# Changes to a minibinder against a dioxygenase

The target was a dioxygenase: MDHIVLNVRDVERALTWYTEKLGLEVVRVEEWRARTVPFPSVRLNSSTIIDFFSTSKLPDDASNAPTNLNHFCVVVDPTILSELIVSGHFTAEEIVQPPCKRFGARGDGTSLYVRDPDGNEVEVRYYPWNPDDAVQKVHI

The starting minibinder was: PPDYRLRLEDLLLLFDEDTPIYKLVKAQYDKLMANGGTMSDAEYAAFAERFRAGMPQAKEDYLRANQ

Every structure and binding effect described here was computed, and none was measured.

## Candidate 1: R7K

Arg7, in the binder's first helix, hydrogen-bonded to the backbone of target Val86 and lay against Gly88. With lysine there, predicted binding was reduced, and the starting design remained the parent sequence. Lys7 bonded to the target's Ile85 backbone instead, and the binder shifted. Arginine's broad guanidinium group probably suited this stretch of backbone better than a single amine.

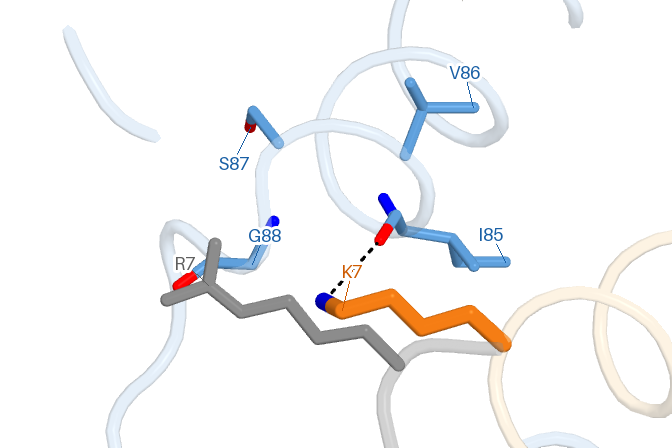
R7K beside target Ile85 to Gly88, with the old side chain gray, the new one orange and target residues blue. Only one of the repeated predictions is pictured each time, with dashes for its possible hydrogen bonds; the text counts only contacts that most of the models share.

## Candidate 2: D16Y/R52F

Binder Asp16, in a loop, touched target His139, while Arg52 in helix 3 formed a salt bridge with target Glu83. The predicted loss was large, and the binder could no longer be placed reliably. Removing the charge pair is a plausible cause, though the loop change may have contributed.

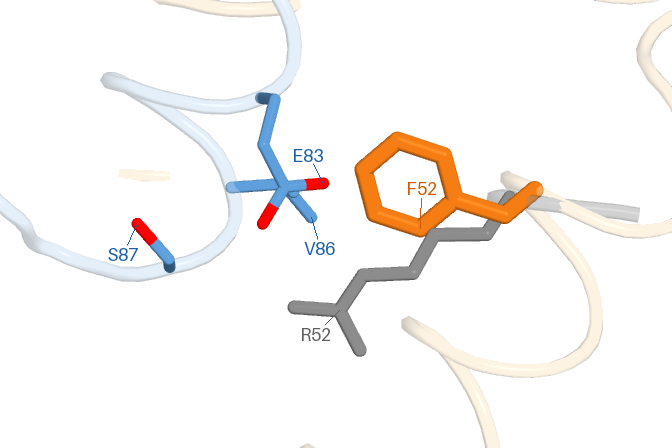
R52F superimposed on the parent's pose, near target Glu83, Val86 and Ser87.

## Candidate 3: A48G/Q67E

Ala48 in binder helix 3 only grazed target Val86, and the binder's terminal Gln67 had no lasting contact. Predicted binding was essentially unchanged, and neither change was kept. Gly48 and Glu67 were just as peripheral, which probably explains the tolerance.

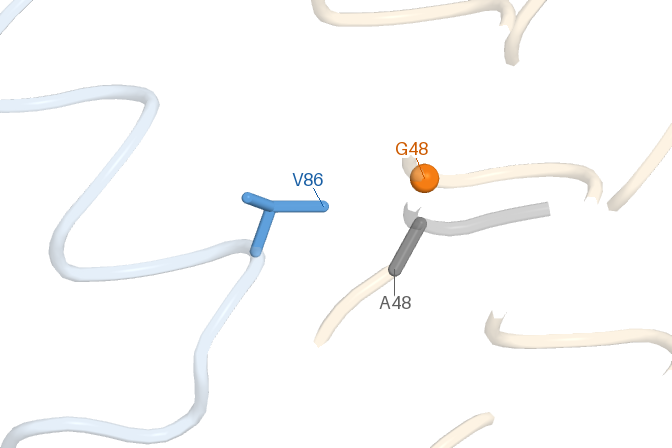
A48G next to target Val86.

## Candidate 4: R7Y/Y44R

Binder Arg7 and Tyr44, from helices 1 and 3, both hydrogen-bonded to the backbone of target Val86. Replacing them together sharply reduced predicted binding, leaving no trustworthy model of the complex. Both new side chains can donate hydrogen bonds, but their donors presumably fell in unsuitable places.

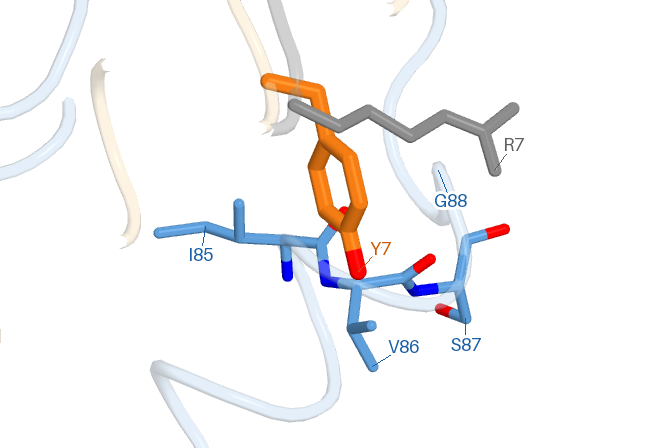
R7Y overlaid on the parent's pose, with target Ile85 to Gly88.

## Candidate 5: L11N/Y62F

Leu11 in binder helix 1 rested on target Ser82, Ile85 and Val86, whereas Tyr62 in helix 3 merely brushed target Pro128 and Trp129. A large predicted loss followed, and the binder's position became uncertain. A polar amide on that mostly nonpolar patch is the likelier culprit, although neither change was tested alone.

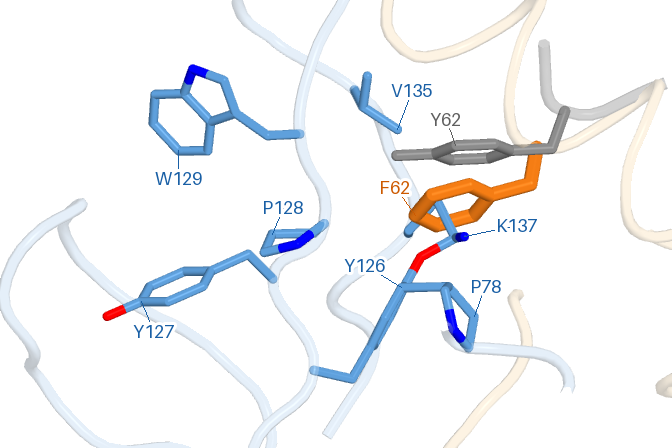
Y62F placed on the parent's pose, among target residues including Pro78, Pro128 and Trp129.

## Candidate 6: L11S/N66M

This pair replaced binder Leu11, with its contacts to target Ser82, Ile85 and Val86, and Asn66, which skimmed target Gln136 from the end of helix 3. Predicted binding was greatly reduced, with no dependable placement. Both candidates that put a polar residue at position 11 fared similarly, suggesting a need for hydrophobic bulk there.

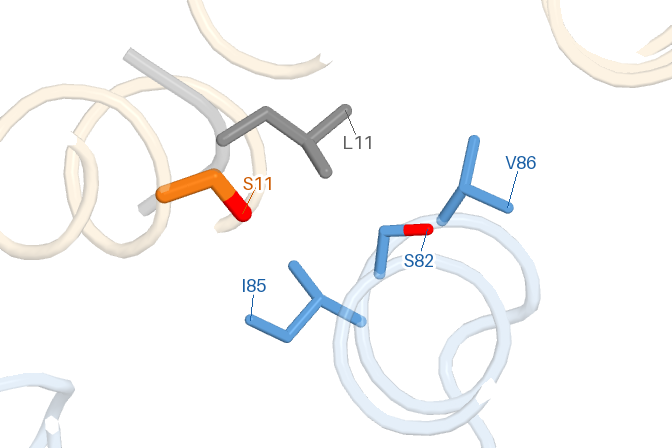
L11S superimposed on the parent's pose, facing target Ser82, Ile85 and Val86.

## Candidate 7: L13F

Leu13 in binder helix 1 contacted target Pro99. Phenylalanine improved predicted binding, and this candidate became the parent sequence. The ring kept Pro99 and also reached target Cys100, Lys101 and Thr110, so the gain probably came from covering surface beyond leucine's reach.

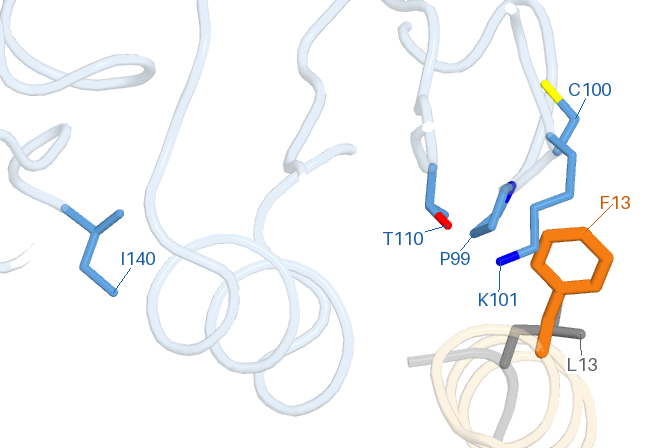
L13F with target Pro99, Cys100, Lys101 and Thr110.

## Candidate 8: Y44L/F51Y

In binder helix 3, Tyr44 leaned on target Val86 and bonded to its backbone, while Phe51 covered target Ser82 and Val86. The result was a heavy predicted loss, without a credible bound arrangement. Leucine cannot supply the side-chain hydrogen bond, and the added hydroxyl at 51 may have been costly to bury.

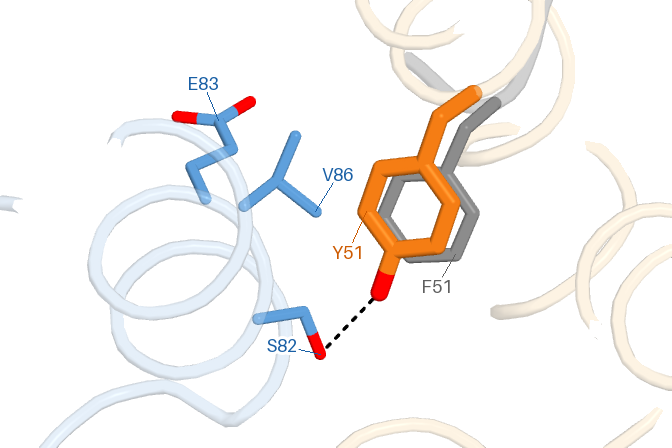
F51Y beside target Ser82, Glu83 and Val86.

## Candidate 9: R7N

In the parent sequence, Arg7 now bonded to the backbones of target Val86 and Ser87 and touched Gly88. Predicted binding was reduced with asparagine. Asn7 made only glancing contact with target Ile85, Val86 and Gly88, apparently being too short to sustain the hydrogen bonds.

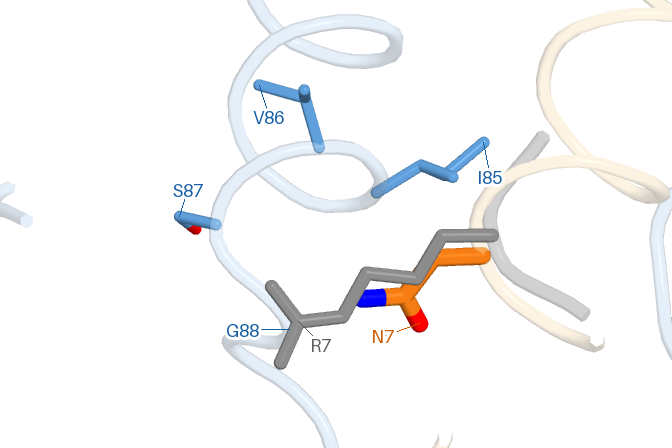
R7N opposite target Ile85 to Gly88.

## Candidate 10: M55L

Met55 in binder helix 3 lay against target Thr79 and Trp129. The change brought a predicted loss. Leu55 retained Thr79 and met target Ser82 but gave up Trp129, suggesting that methionine's longer, flexible chain better spanned the gap between the target's helix and that loop.

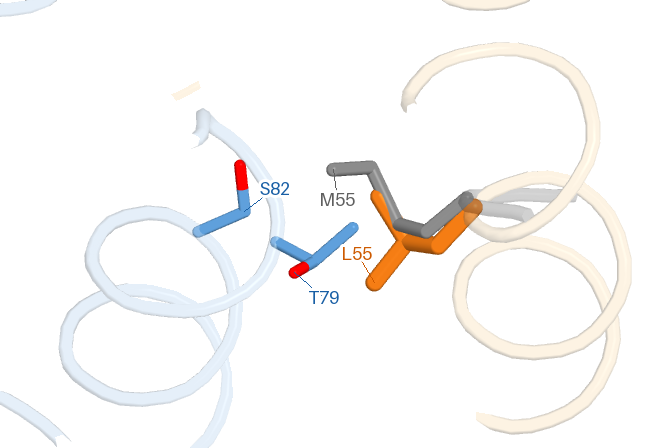
M55L near target Thr79 and Ser82, with the old binder overlaid on the new pose.

## Candidate 11: R52Y/L63F

Binder Arg52 paired with target Glu83, and Leu63, further along helix 3, touched target Pro131. Predicted binding was much reduced. In a shifted pose, Tyr52 lay against target Glu83 and Val86, while Phe63 scarcely reached target Asp77. As with R52F, an aromatic ring may have been a poor substitute for the charge, though neither change at 52 was isolated.

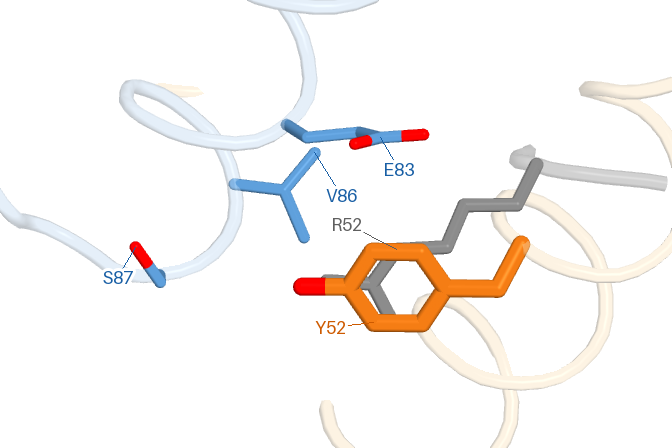
R52Y with target Glu83, Val86 and Ser87.

## Candidate 12: F15K/F51Q

The binder's loop residue Phe15 lightly touched target Ser82, and its Phe51 sat on target Ser82 and Val86. The predicted loss was severe, and no convincing complex emerged. Glutamine probably made a poor partner for valine, and removing both rings may also have disturbed the binder's own core.

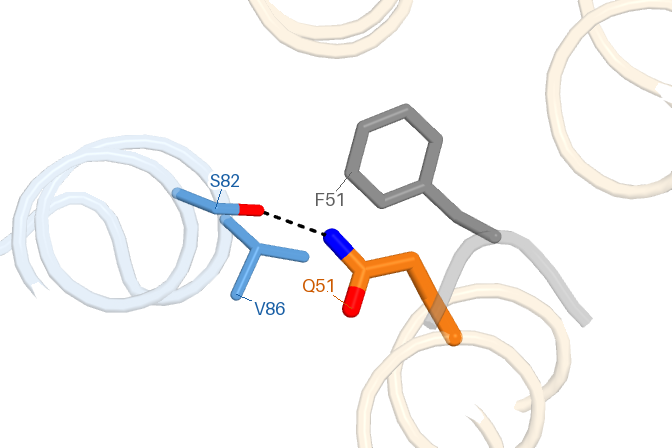
F51Q facing target Ser82 and Val86.

## Candidate 13: R7E/F51M

Binder Arg7 engaged the target's Val86 to Gly88 segment, and binder Phe51 met Ser82 and Val86 alongside it. Predicted binding was strongly reduced, and the pose was unresolved. Charged glutamate cannot donate to backbone carbonyls and may have repelled them. Methionine's share of the loss is unknown.

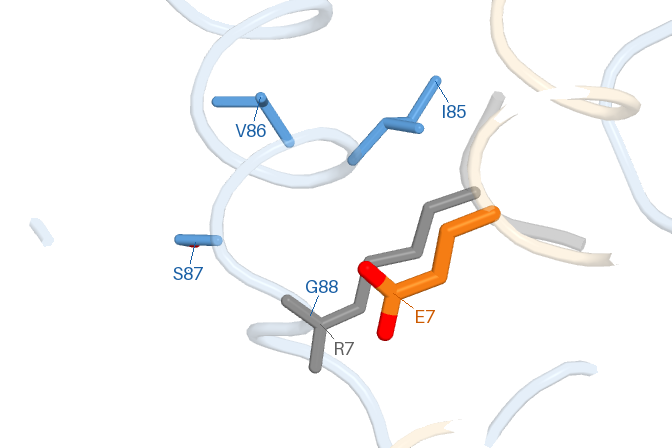
R7E overlaid on the parent's pose, beside target Ile85 to Gly88.

## Candidate 14: D10L/T19S

Asp10 in binder helix 1 lay on target Ile85 and Pro99, while the binder's loop residue Thr19 had no persistent partner. Together the changes gave a predicted gain, and both entered the parent sequence.

Leu10 settled against target Ile85, Ile95 and Pro98, and Ser19 stayed out of contact. Binder Leu6 picked up target Ala92, and binder Phe13 exchanged target Cys100, Lys101 and Thr110 for Pro98. Replacing a carboxylate on a hydrophobic patch seems the best explanation, although D10L was not tested alone.

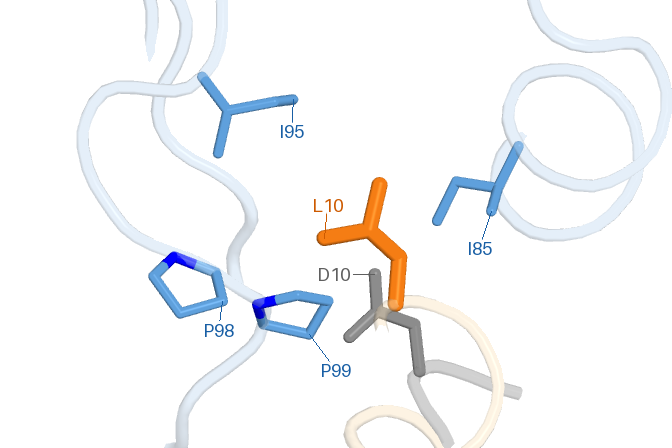
D10L among target Ile85, Ile95, Pro98 and Pro99.

## Candidate 15: Y44V/F47Q

Binder Tyr44 touched target Val86 and bonded to its backbone, while Phe47, a turn along helix 3, just grazed it. Predicted binding was markedly reduced. Neither replacement held a contact, and binder Arg52 lost its salt bridge to target Glu83. The shorter side chains probably loosened the seating of helix 3.

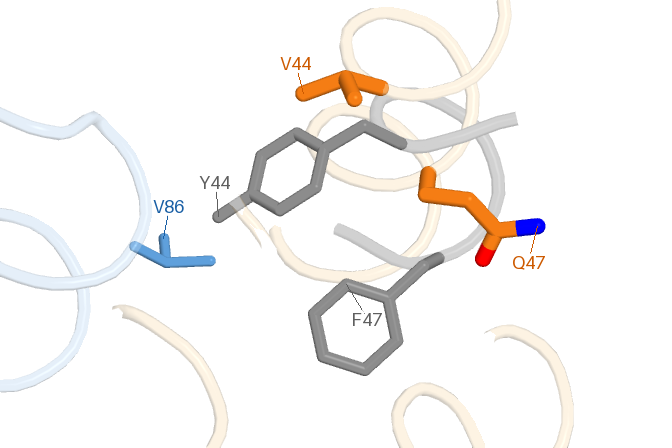
Y44V/F47Q around target Val86.

## Candidate 16: R7K/F13Y

Binder Arg7 bonded to target Val86 and touched Gly88, while binder Phe13 covered target Pro98 and Pro99. A large predicted loss resulted. Lys7 nevertheless bonded to the target backbone at Ile85, Val86 and Gly88, and Tyr13 kept both prolines, so local contacts do not explain it. More distant losses, including binder Lys59's salt bridge to target Asp77, may have mattered.

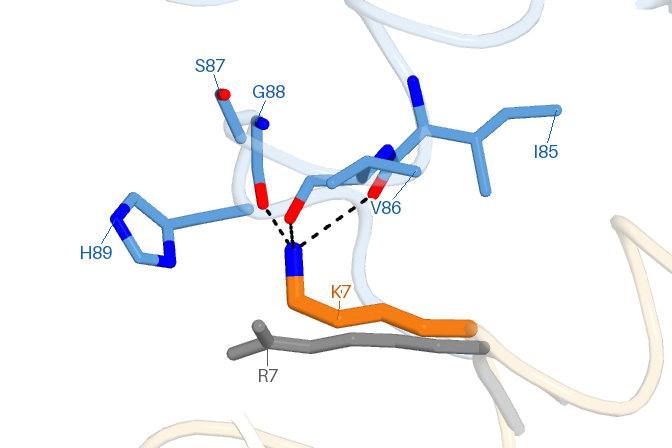
R7K alongside target Ile85 to His89.

## Candidate 17: L10T

Binder Leu10 occupied the patch formed by target Ile85, Ile95 and Pro98. With threonine, predicted binding was greatly reduced. The binder shifted, and Thr10 touched target Ile85 and Pro99, as aspartate had. This single change supports the idea that reaching Ile95 and Pro98 took a larger nonpolar side chain.

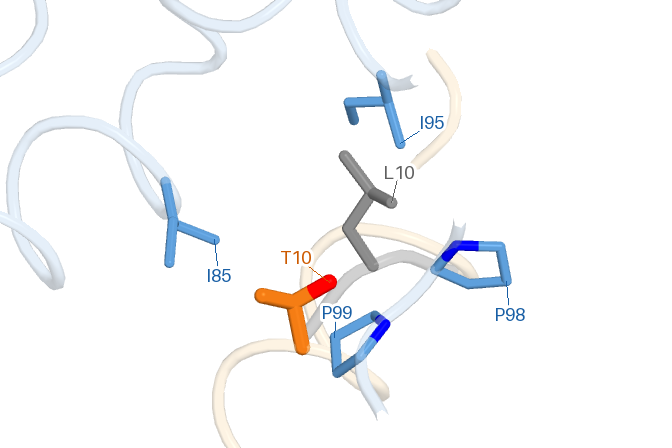
L10T with target Ile85, Ile95, Pro98 and Pro99.

## Candidate 18: F13G/N66H

Binder Phe13 rested on target Pro98 and Pro99, and binder Asn66 now contacted target Pro128. Predicted binding was about the same, and the parent sequence was retained. Gly13 hardly met the target, and His66 made no stable contact. New contacts from binder Leu14 to target Tyr126, and from binder Met55 and Lys59 to target Trp129, may have offset the missing ring.

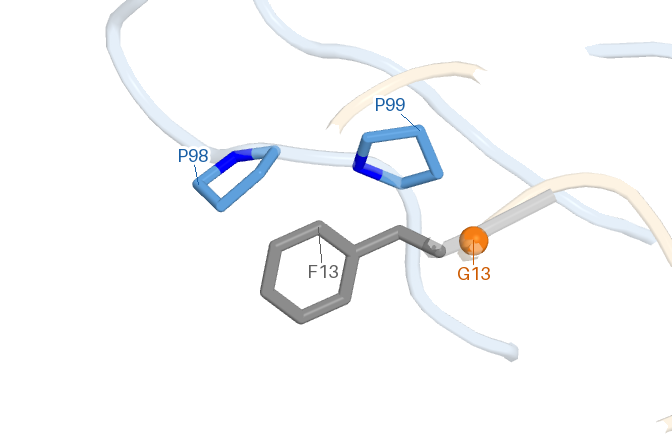
F13G beside target Pro98 and Pro99.

## Candidate 19: F13K/F51I

Binder Phe13 lay over target Pro98 and Pro99, and binder Phe51 over target Ser82 and Val86. Predicted binding improved, and both changes were kept. Lys13 still touched both prolines, presumably through its aliphatic stem, while Ile51 retained Val86.

Binder Leu14 gained target Leu81 and Tyr126, and binder Asp16 formed a salt bridge with target Lys101, although binder Lys59 lost target Asp77 and Pro78. The benefit may have come from this redistribution of contacts, and cannot be assigned to either change alone.

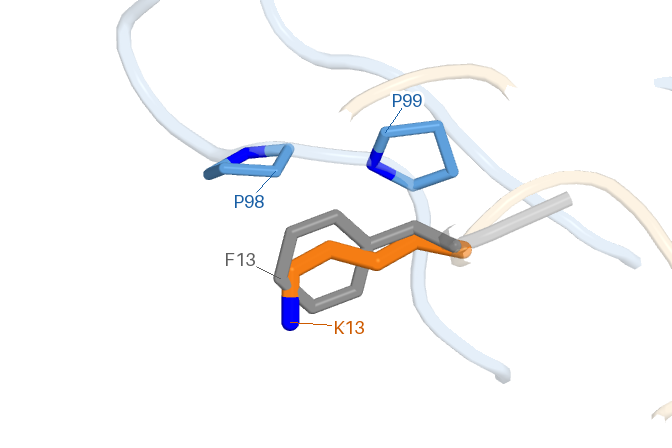
F13K against target Pro98 and Pro99.

## The resulting design and what the target favors

Candidate 19 was the best overall, differing from the start by D10L/L13K/T19S/F51I, with a large predicted gain in binding and a confidently modelled interface.

Its sequence was: PPDYRLRLELLLKLFDEDSPIYKLVKAQYDKLMANGGTMSDAEYAAFAERIRAGMPQAKEDYLRANQ

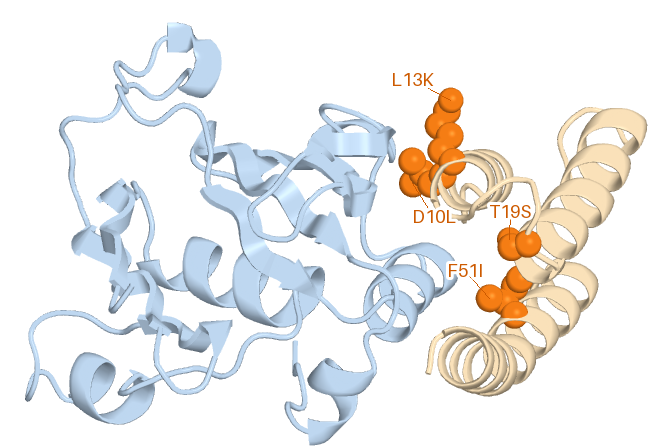
The whole complex, with the target pale blue, the binder pale orange and side chains that differ from the start as orange spheres.

The predictions favored hydrophobic cover around target Ile85 and Val86, supplied by binder Leu10, Leu11, Leu14 and a nonpolar residue at 51. Beside that patch, they favored binder Arg7 and Tyr44 as hydrogen-bond donors to the target's Val86 backbone, and binder Arg52 as a charged partner for target Glu83. The binder's flexible Met55 linked target Thr79 and Trp129, and its Ala58, Lys59, Tyr62 and Leu63 gathered around that tryptophan. Binder position 13 was more permissive, accepting either a ring or lysine's long stem over the target's prolines.

Single changes argued against lysine or asparagine at binder position 7, threonine at 10 and leucine at 55. Less directly, the predictions for paired changes argued against polar residues at 11 or 51, giving up Tyr44, and trading the charge at 52 for an aromatic ring.